The target is an HTH bat-type domain-containing protein. Its binding site is mostly a face of β-strands, where small alanine and threonine side chains lie beside glutamates and arginines.

Target sequence: MPYVELTVTIPADVWIGRLSRDYPDTRFRVLAATATDEMSAARIEVIGTAAARICEELRTYDAVTELEILETACHRRRVQLETTTTLVLTAIQSAGVPLRMPFEISDGTMALNTTIPQHQLSKLGESFREFGIEFTIQRIQPEADSESLLTDRQQWLLYEAIDRGYYDTPRRITLVELADELDLAKSTCSETLHRVEERVLKQFVTGDCEHQPDISIRAD

Starting minibinder, 67 residues: SKLRAFRRAVRFALRVAKKGGKQQVKNAMRFLYNFARSDPLALKVIIKGIEKHPDFKKKFLEFVKSQ

Here is the predicted structure of the unmutated complex.
């Protein structure tokens, strides 16, 4: 099944489209989301220097009907919300396309990736056009042999480690501190990260990604 | 509070599952799975919240094993 990267333009007249354009350096990382025809629920991280102000602004949108601040850190807020703004998520769910979490919204653009049969990709395109949603296919990698390089837990831990600065030079957090913050045993955290490193590093050097564009050389 | 937000998310997912057929149940399960991935406390709340819905709970546990 082909692996697809695409971007979706979020209309500026809905809260997330407006808010992300008002704060173009902020990343809205969607950790979980689903929708009915009328409502969406999501857990989101707001990442940027304006995160606190953005959370105050979220309270002012009529379309944001429920909001809880779950975690507060410097330049980051984790929130749980419900909203009447469902358009893009409903279009995706109508096509039966599973969204890989997390995904990010910034500056009015939702960045998505998925692995789906060609006929489902076509249905997604039809759904977007039916809902009046603009999108761009950024990349198609035919016949992806691996559904995922990392398990869901491995991917989650990698994102947390990166976010908290474990892989920074110099580190902003030690392994012990990372494990404590995530309520994991140190050995579990160490072993899981080692397996992540093995899979990512082997993928980078073994030529399994010879046919992919060189991700480390991005023009943008 | 965090617990209140988690209970609300579980109720939302159950509402999604009740609206429709197999696809809506799958959407609900995927949401709860991702929800559990993002916070270890969430799994405890999910299991507690779905105990009253044995058919959904069975499907959810099978879904998690298949991931």
């Amino acid at each position: 099944m082909p692996y697809v990267e695409l971007t979706v333009t979020i209309p500026a007249d809905v809260w997330i489209g407006r808010l992300s354009r008002d704060y173009p350096d902020t990343r809205f990382r969607v950790l979980a989301a689903t929708a009915t025809d009328e409502m969406s629920a999501a857990r989101i991280e707001v990442i940027g220097t304006a995160a606190a102000r953005i959370c105050e602004e979220l309270r002012t949108y009529d379309a944001v009907t429920e909001l809880e601040i779950l975690e507060t850190a410097c330049h980051r807020r984790r929130v749980q919300l419900e909203t009447t703004t469902t358009l893009v998520l409903t279009a995706i769910q109508s096509a039966g396309v599973p969204l890989r979490m997390p995904f990010e919204i910034s500056d009015g653009t939702m960045a998505l990736n998925t692995t789906i049969p060609q006929h489902q990709l076509s249905k997604l395109g039809e759904s977007f056009r039916e809902f009046g949603i603009e999108f761009t296919i950024q990349r198609i990698q035919p016949e992806a042999d691996s559904e995922s390089l990392l398990t869901d837990r491995q991917q989650w831990l990698l994102y947390e480690a990166i976010d908290r600065g474990y892989y920074d030079t110099p580190r902003r957090i030690t392994l012990v501190e990372l494990a404590d913050e995530l309520d994991l045993a140190k050995s579990t955290c160490s072993e899981t990260l080692h397996r992540v490193e093995e899979r990512v590093l082997k993928q980078f050097v073994t030529g399994d990604c010879e046919h992919q564009p060189d991700i480390s050389i991005r023009a943008d | 509070s965090k617990l209140r937000a988690f209970r609300r998310a579980v109720r939302f997912a159950l509402r999604v599952a009740k609206k429709g057929g197999k696809q809506q149940v799958k959407n609900a399960m995927r949401f709860l799975y991702n929800f559990a991935r993002s916070d270890p406390l969430a799994l405890k709340v999910i299991i507690k919240g779905i105990e009253k819905h044995p058919d959904f709970k069975k499907k959810f546990l099978e879904f998690v094993k298949s991931q």

Two binder helices cover this face. F12 on the first and F31 on the second rest around target T34 and A41, while binder R8 pairs with target E66 and E82. All structures here are computer models, and the effects on binding are predicted from them, not measured. Each variant edits the parent, the best design so far.

## Variant 1: K19R and R30V

The bottom line on K19R with R30V is essentially unchanged predicted binding. On the first helix, R19 forms a salt bridge with target D37, where lysine had no steady partner. On the second, V30 gives up arginine's contact with target P98. Neither edit is kept.

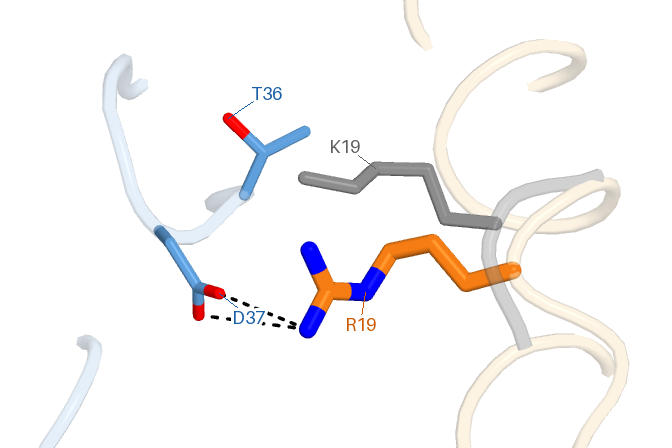
K19R near target T36 and D37, with the old side chain gray, the new one orange and target residues blue. Dashes in these pictures mark polar contacts in a single prediction; the text follows the consensus of the predictions, so the two can differ.

## Variant 2: S1E and K2F

Modeled here are S1E and K2F, which appear to impair binding. At the binder's N-terminus, position 1 loses its backbone hydrogen bond to target E68, and position 2 trades a salt bridge with target E71 for contact with L70. A less positive tip may suit this acidic edge poorly.

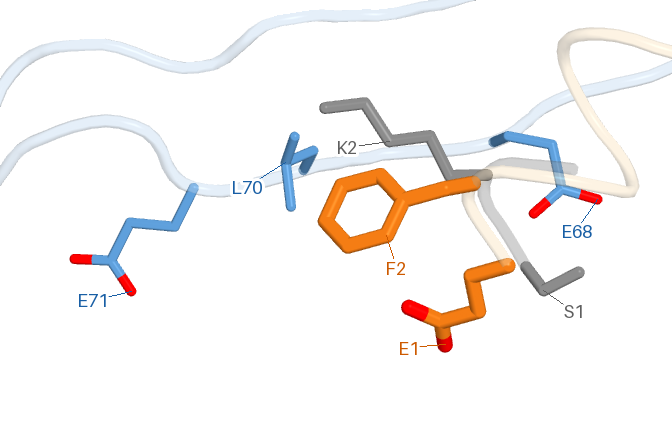
S1E and K2F beside target E68, L70 and E71.

## Variant 3: R37K

As far as predicted binding goes, R37K is neutral. This second-helix residue still lies against target D152 but no longer hydrogen-bonds to its backbone, suggesting that the bond matters little. The parent stays.

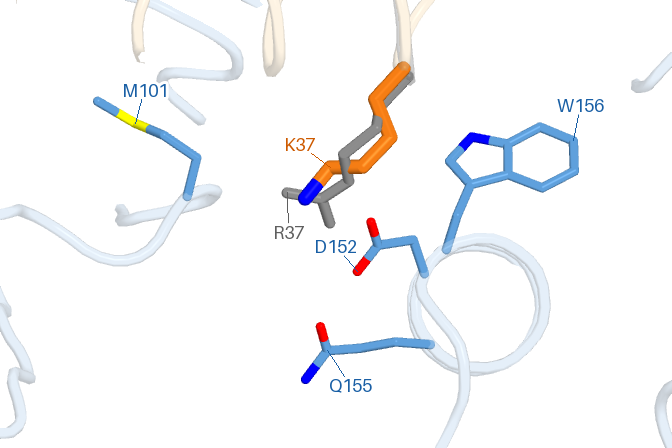
R37K among target M101, D152, Q155 and W156.

## Variant 4: F6D and R37Y

For F6D with R37Y, the prediction is improved binding. On the first helix, D6 forms a salt bridge with target R43, which phenylalanine only leaned against. Y37 leaves target D152 without finding a steady partner. The charge pair is a plausible cause, although neither edit is tested alone. Both pass into the new parent.

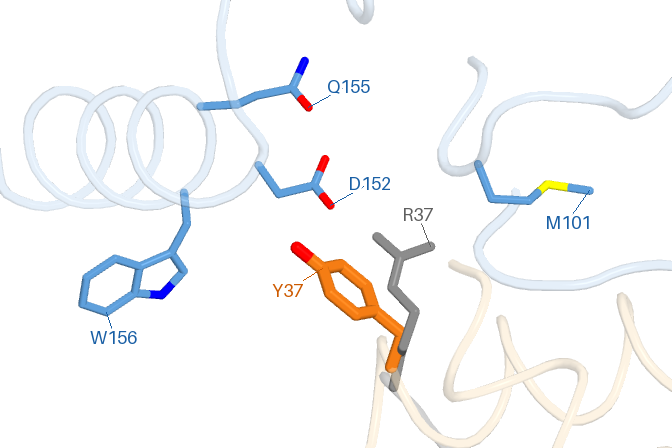
R37Y with target M101, D152, Q155 and W156.

## Variant 5: S1R and F35D

This model combines S1R and F35D, and they appear to impair binding severely. R1 loses the backbone hydrogen bond to target E68. On the second helix, D35 pairs with target R43 but surrenders the ring's contacts with target A32 and Q80, and the binder shifts. Either edit could be responsible.

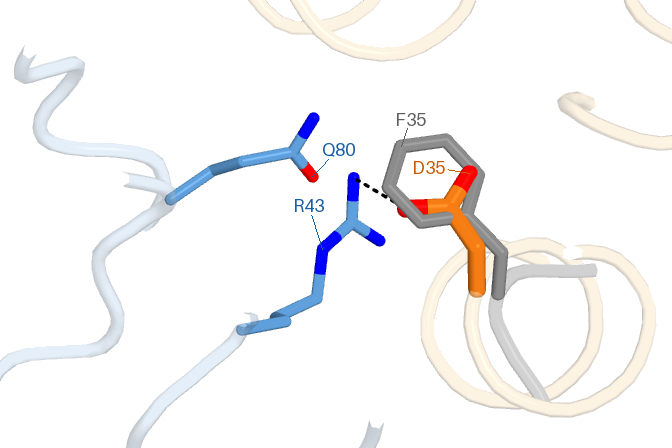
F35D near target R43 and Q80, with the old binder overlaid on the new pose.

## Variant 6: F31Y

In terms of computed binding, F31Y is neutral and is not retained. Tyrosine still covers target A32, A33 and T34, exchanging contact with A41 for a hydrogen bond to Q80. The preserved ring probably does most of the work.

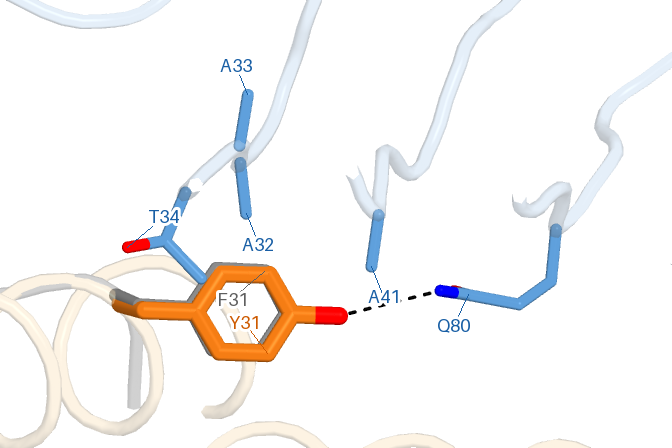
F31Y against target A32, A33, T34, A41 and Q80.

## Variant 7: F31K

The verdict on F31K is much poorer predicted binding. The model cannot place the binder reliably, so no new contacts can be assigned. A flexible, charged chain is presumably a poor substitute for a ring on the target's alanine-rich patch.

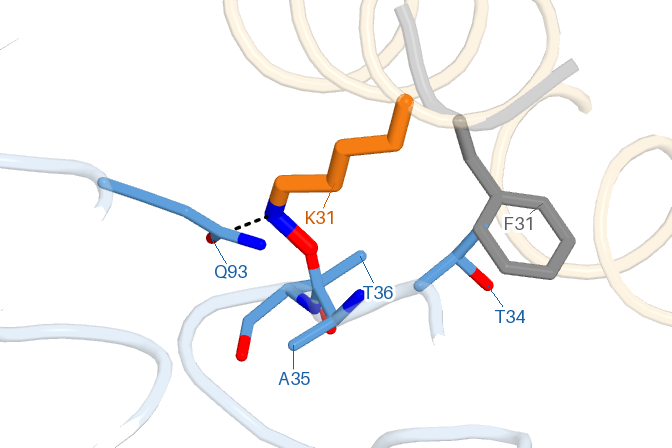
F31K with target T34, A35, T36 and Q93, the old binder superimposed on the new pose.

## Variant 8: F35D

Modeled alone, F35D appears to leave binding unaffected and is not kept. The binder shifts, and position 35 retains only target R43. Binder D6 loses its salt bridge, while binder R4 gains bridges to target E66 and E68, perhaps in compensation. Variant 5's decline therefore seems to involve S1R, alone or in combination.

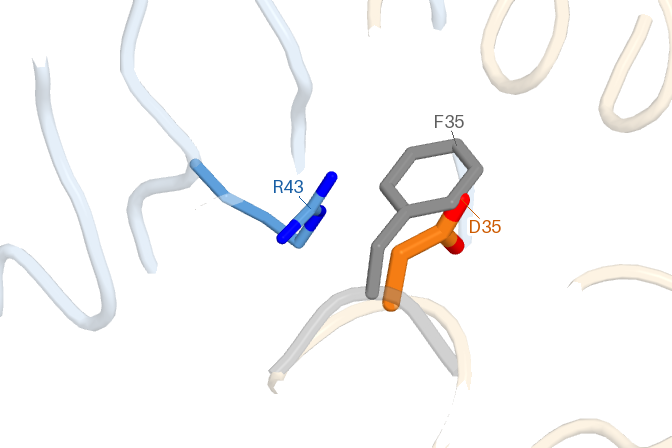
F35D beside target R43, with the old binder overlaid on the new pose.

## Variant 9: F31M and D39E

Where predicted binding is concerned, F31M with D39E is strongly detrimental. Methionine loses the ring's contact with target A32. In the loop after the second helix, E39 moves its salt bridge from target R43 to R78, and binder S38 loses hold of target L31 and R78. Both disturbances may contribute.

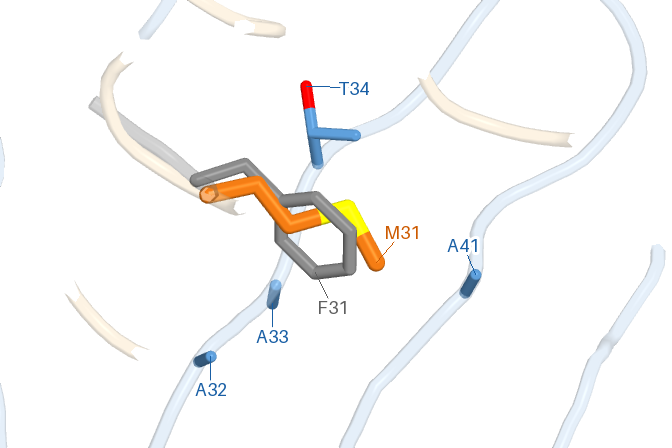
F31M over target A32, A33, T34 and A41.

## Variant 10: A5D and N27I

The outcome for A5D with N27I is far weaker predicted binding. In the parent, first-helix A5 nestles against target E68 and Q80, and second-helix N27 touches target Q93. The variant has no dependable placement, so repulsion between D5 and target E68 remains a conjecture.

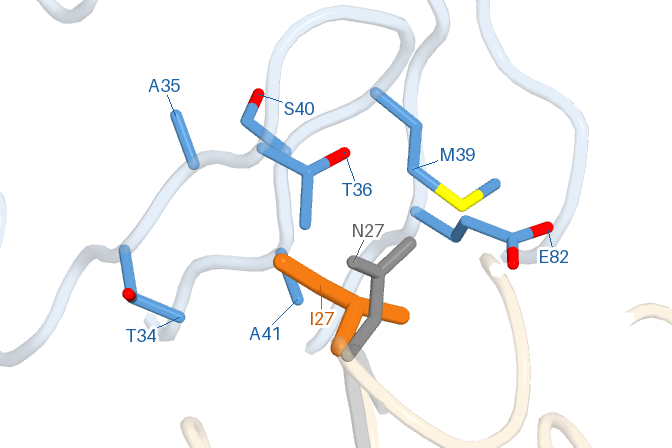
N27I with target residues including T34, M39 and E82, the old binder superimposed on the new pose.

## Variant 11: S38W and D39Q

Modeled together, S38W and D39Q appear to weaken binding. At the end of the second helix, tryptophan abandons target L31 and R78 for R153, W156 and L184. Binder Q39 replaces the salt bridge to target R43 with a hydrogen bond. The new contacts apparently fail to repay those lost.

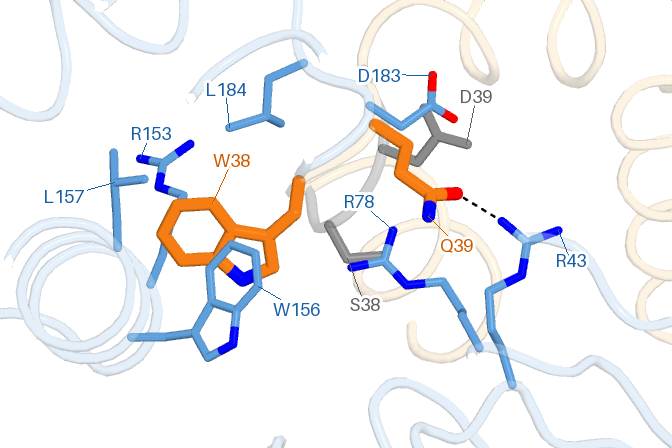
S38W and D39Q near target R43, R78, R153, W156 and L184, with the old binder overlaid on the new pose.

## Variant 12: F31T

For expected binding, F31T is highly detrimental. Threonine keeps target T34 but loses A32, A33 and A41, and the binder shifts. This short side chain probably cannot span the patch.

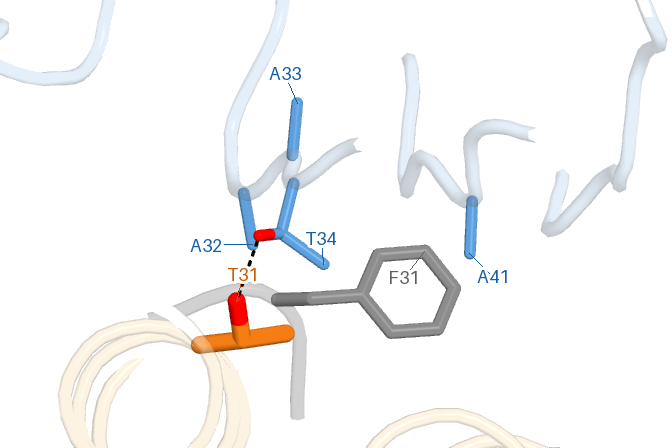
F31T beside target A32, A33, T34 and A41.

## Variant 13: A5N and A9S

The bottom line on A5N with A9S is much poorer computed binding. N5 hydrogen-bonds to target E68 but loses alanine's packing and backbone bond with Q80. A helical turn away, S9 now bonds to target Q80, which A9 only grazed. The new polar bonds may be poor compensation for a close fit.

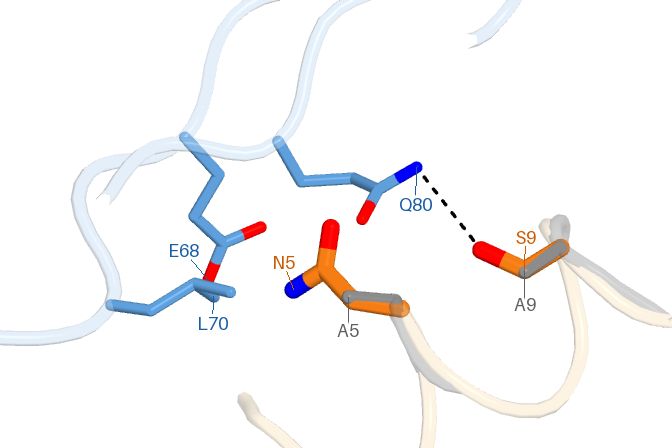
A5N and A9S near target E68, L70 and Q80, the old binder superimposed on the new pose.

## Variant 14: A9L

The edit modeled here is A9L, and it appears to impair binding. Leucine reaches target Q80, but binder A5 stops packing against target E68 and Q80. The added bulk plausibly props the first helix away from the strands.

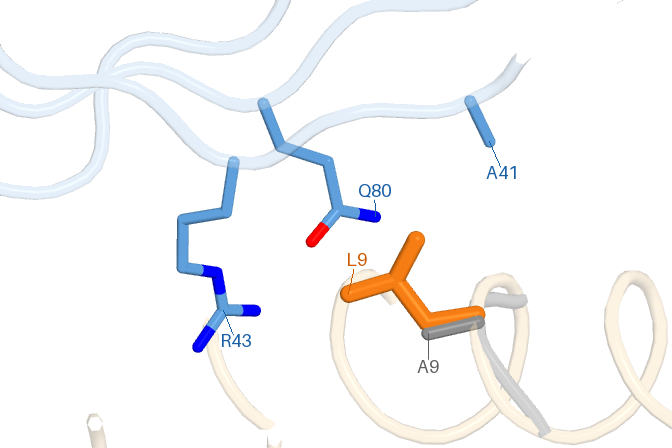
A9L near target A41, R43 and Q80, with the old binder overlaid on the new pose.

## Variant 15: F35I

As far as predicted binding goes, F35I is beneficial, and it joins the parent. Isoleucine only brushes target A32, R43 and Q80, where phenylalanine packed, while binder R4 gains salt bridges to target E66 and E68. Those bridges also accompany the neutral F35D, so contacts alone do not explain the gain.

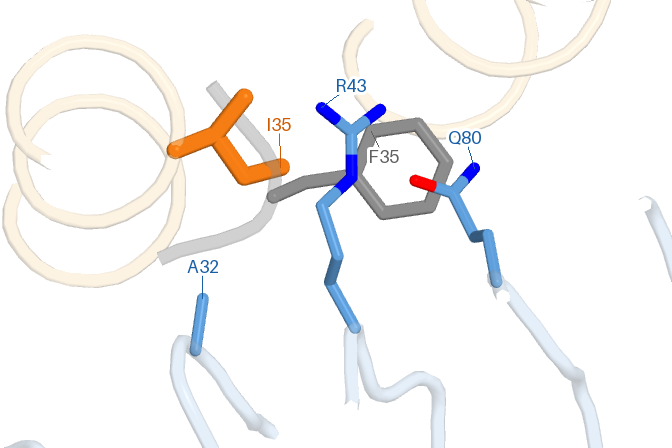
F35I beside target A32, R43 and Q80.

## Variant 16: A5K and N34Q

For A5K with N34Q, the prediction is far poorer binding. K5 brings positive charge close to target R43, and binder R4 loses its salt bridges. On the second helix, Q34 keeps target A32 and M101 but drops a hydrogen bond to R153. Repulsion and crowding at position 5 are plausible, though unisolated, causes.

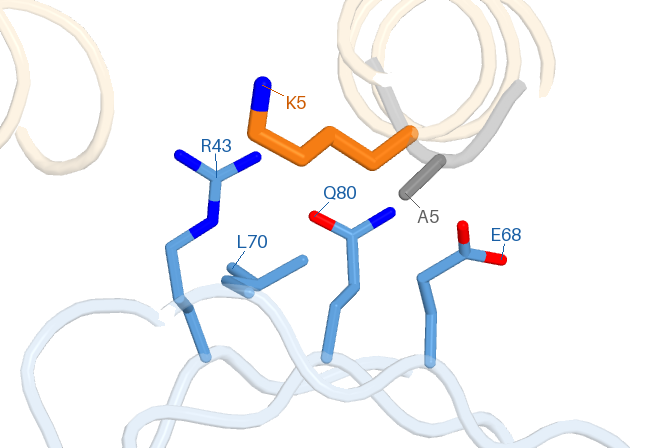
A5K among target R43, E68, L70 and Q80.

## Variant 17: A5S

When A5S is modeled, binding appears unaffected. Serine loses packing against target E68 but preserves both packing and the backbone bond with Q80, probably because it is nearly as small as alanine. The parent stays.

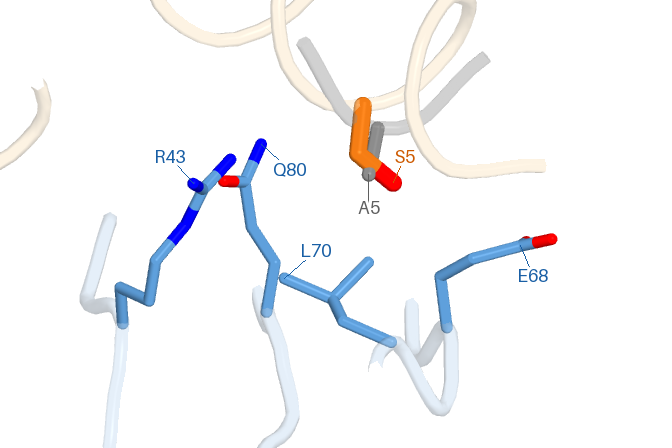
A5S among target R43, E68, L70 and Q80.

## What the target favors

The best design carries F6D, R37Y and F35I and is predicted to bind far better than the start. In this model, binder Y37 rests against target R153 and T188 and hydrogen-bonds to T192.

Final sequence: SKLRADRRAVRFALRVAKKGGKQQVKNAMRFLYNIAYSDPLALKVIIKGIEKHPDFKKKFLEFVKSQ

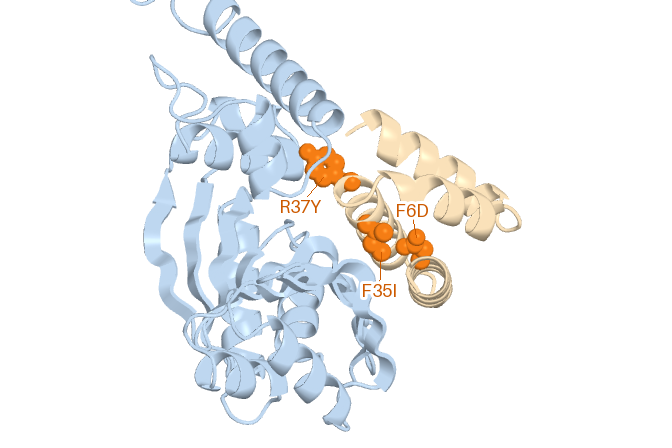
The final complex, with the target pale blue, the binder pale orange and side chains that differ from the start as orange spheres.

The predictions favor aromatic cover for the target's alanine-rich strands: phenylalanine or tyrosine at binder position 31, alongside F12, which no variant tests. Around this center they favor complementary charges, with binder R4 and R8 facing target E66, E68 and E82, and binder D6 and D39 facing target R43. Small residues suit binder positions 5 and 9, and isoleucine does best of those tried at 35.

The models disfavor lysine or threonine at binder position 31 and leucine at 9. Less firmly, because the evidence comes from paired edits, they also argue against larger or charged residues at 5 and against replacing binder S1, S38 or D39.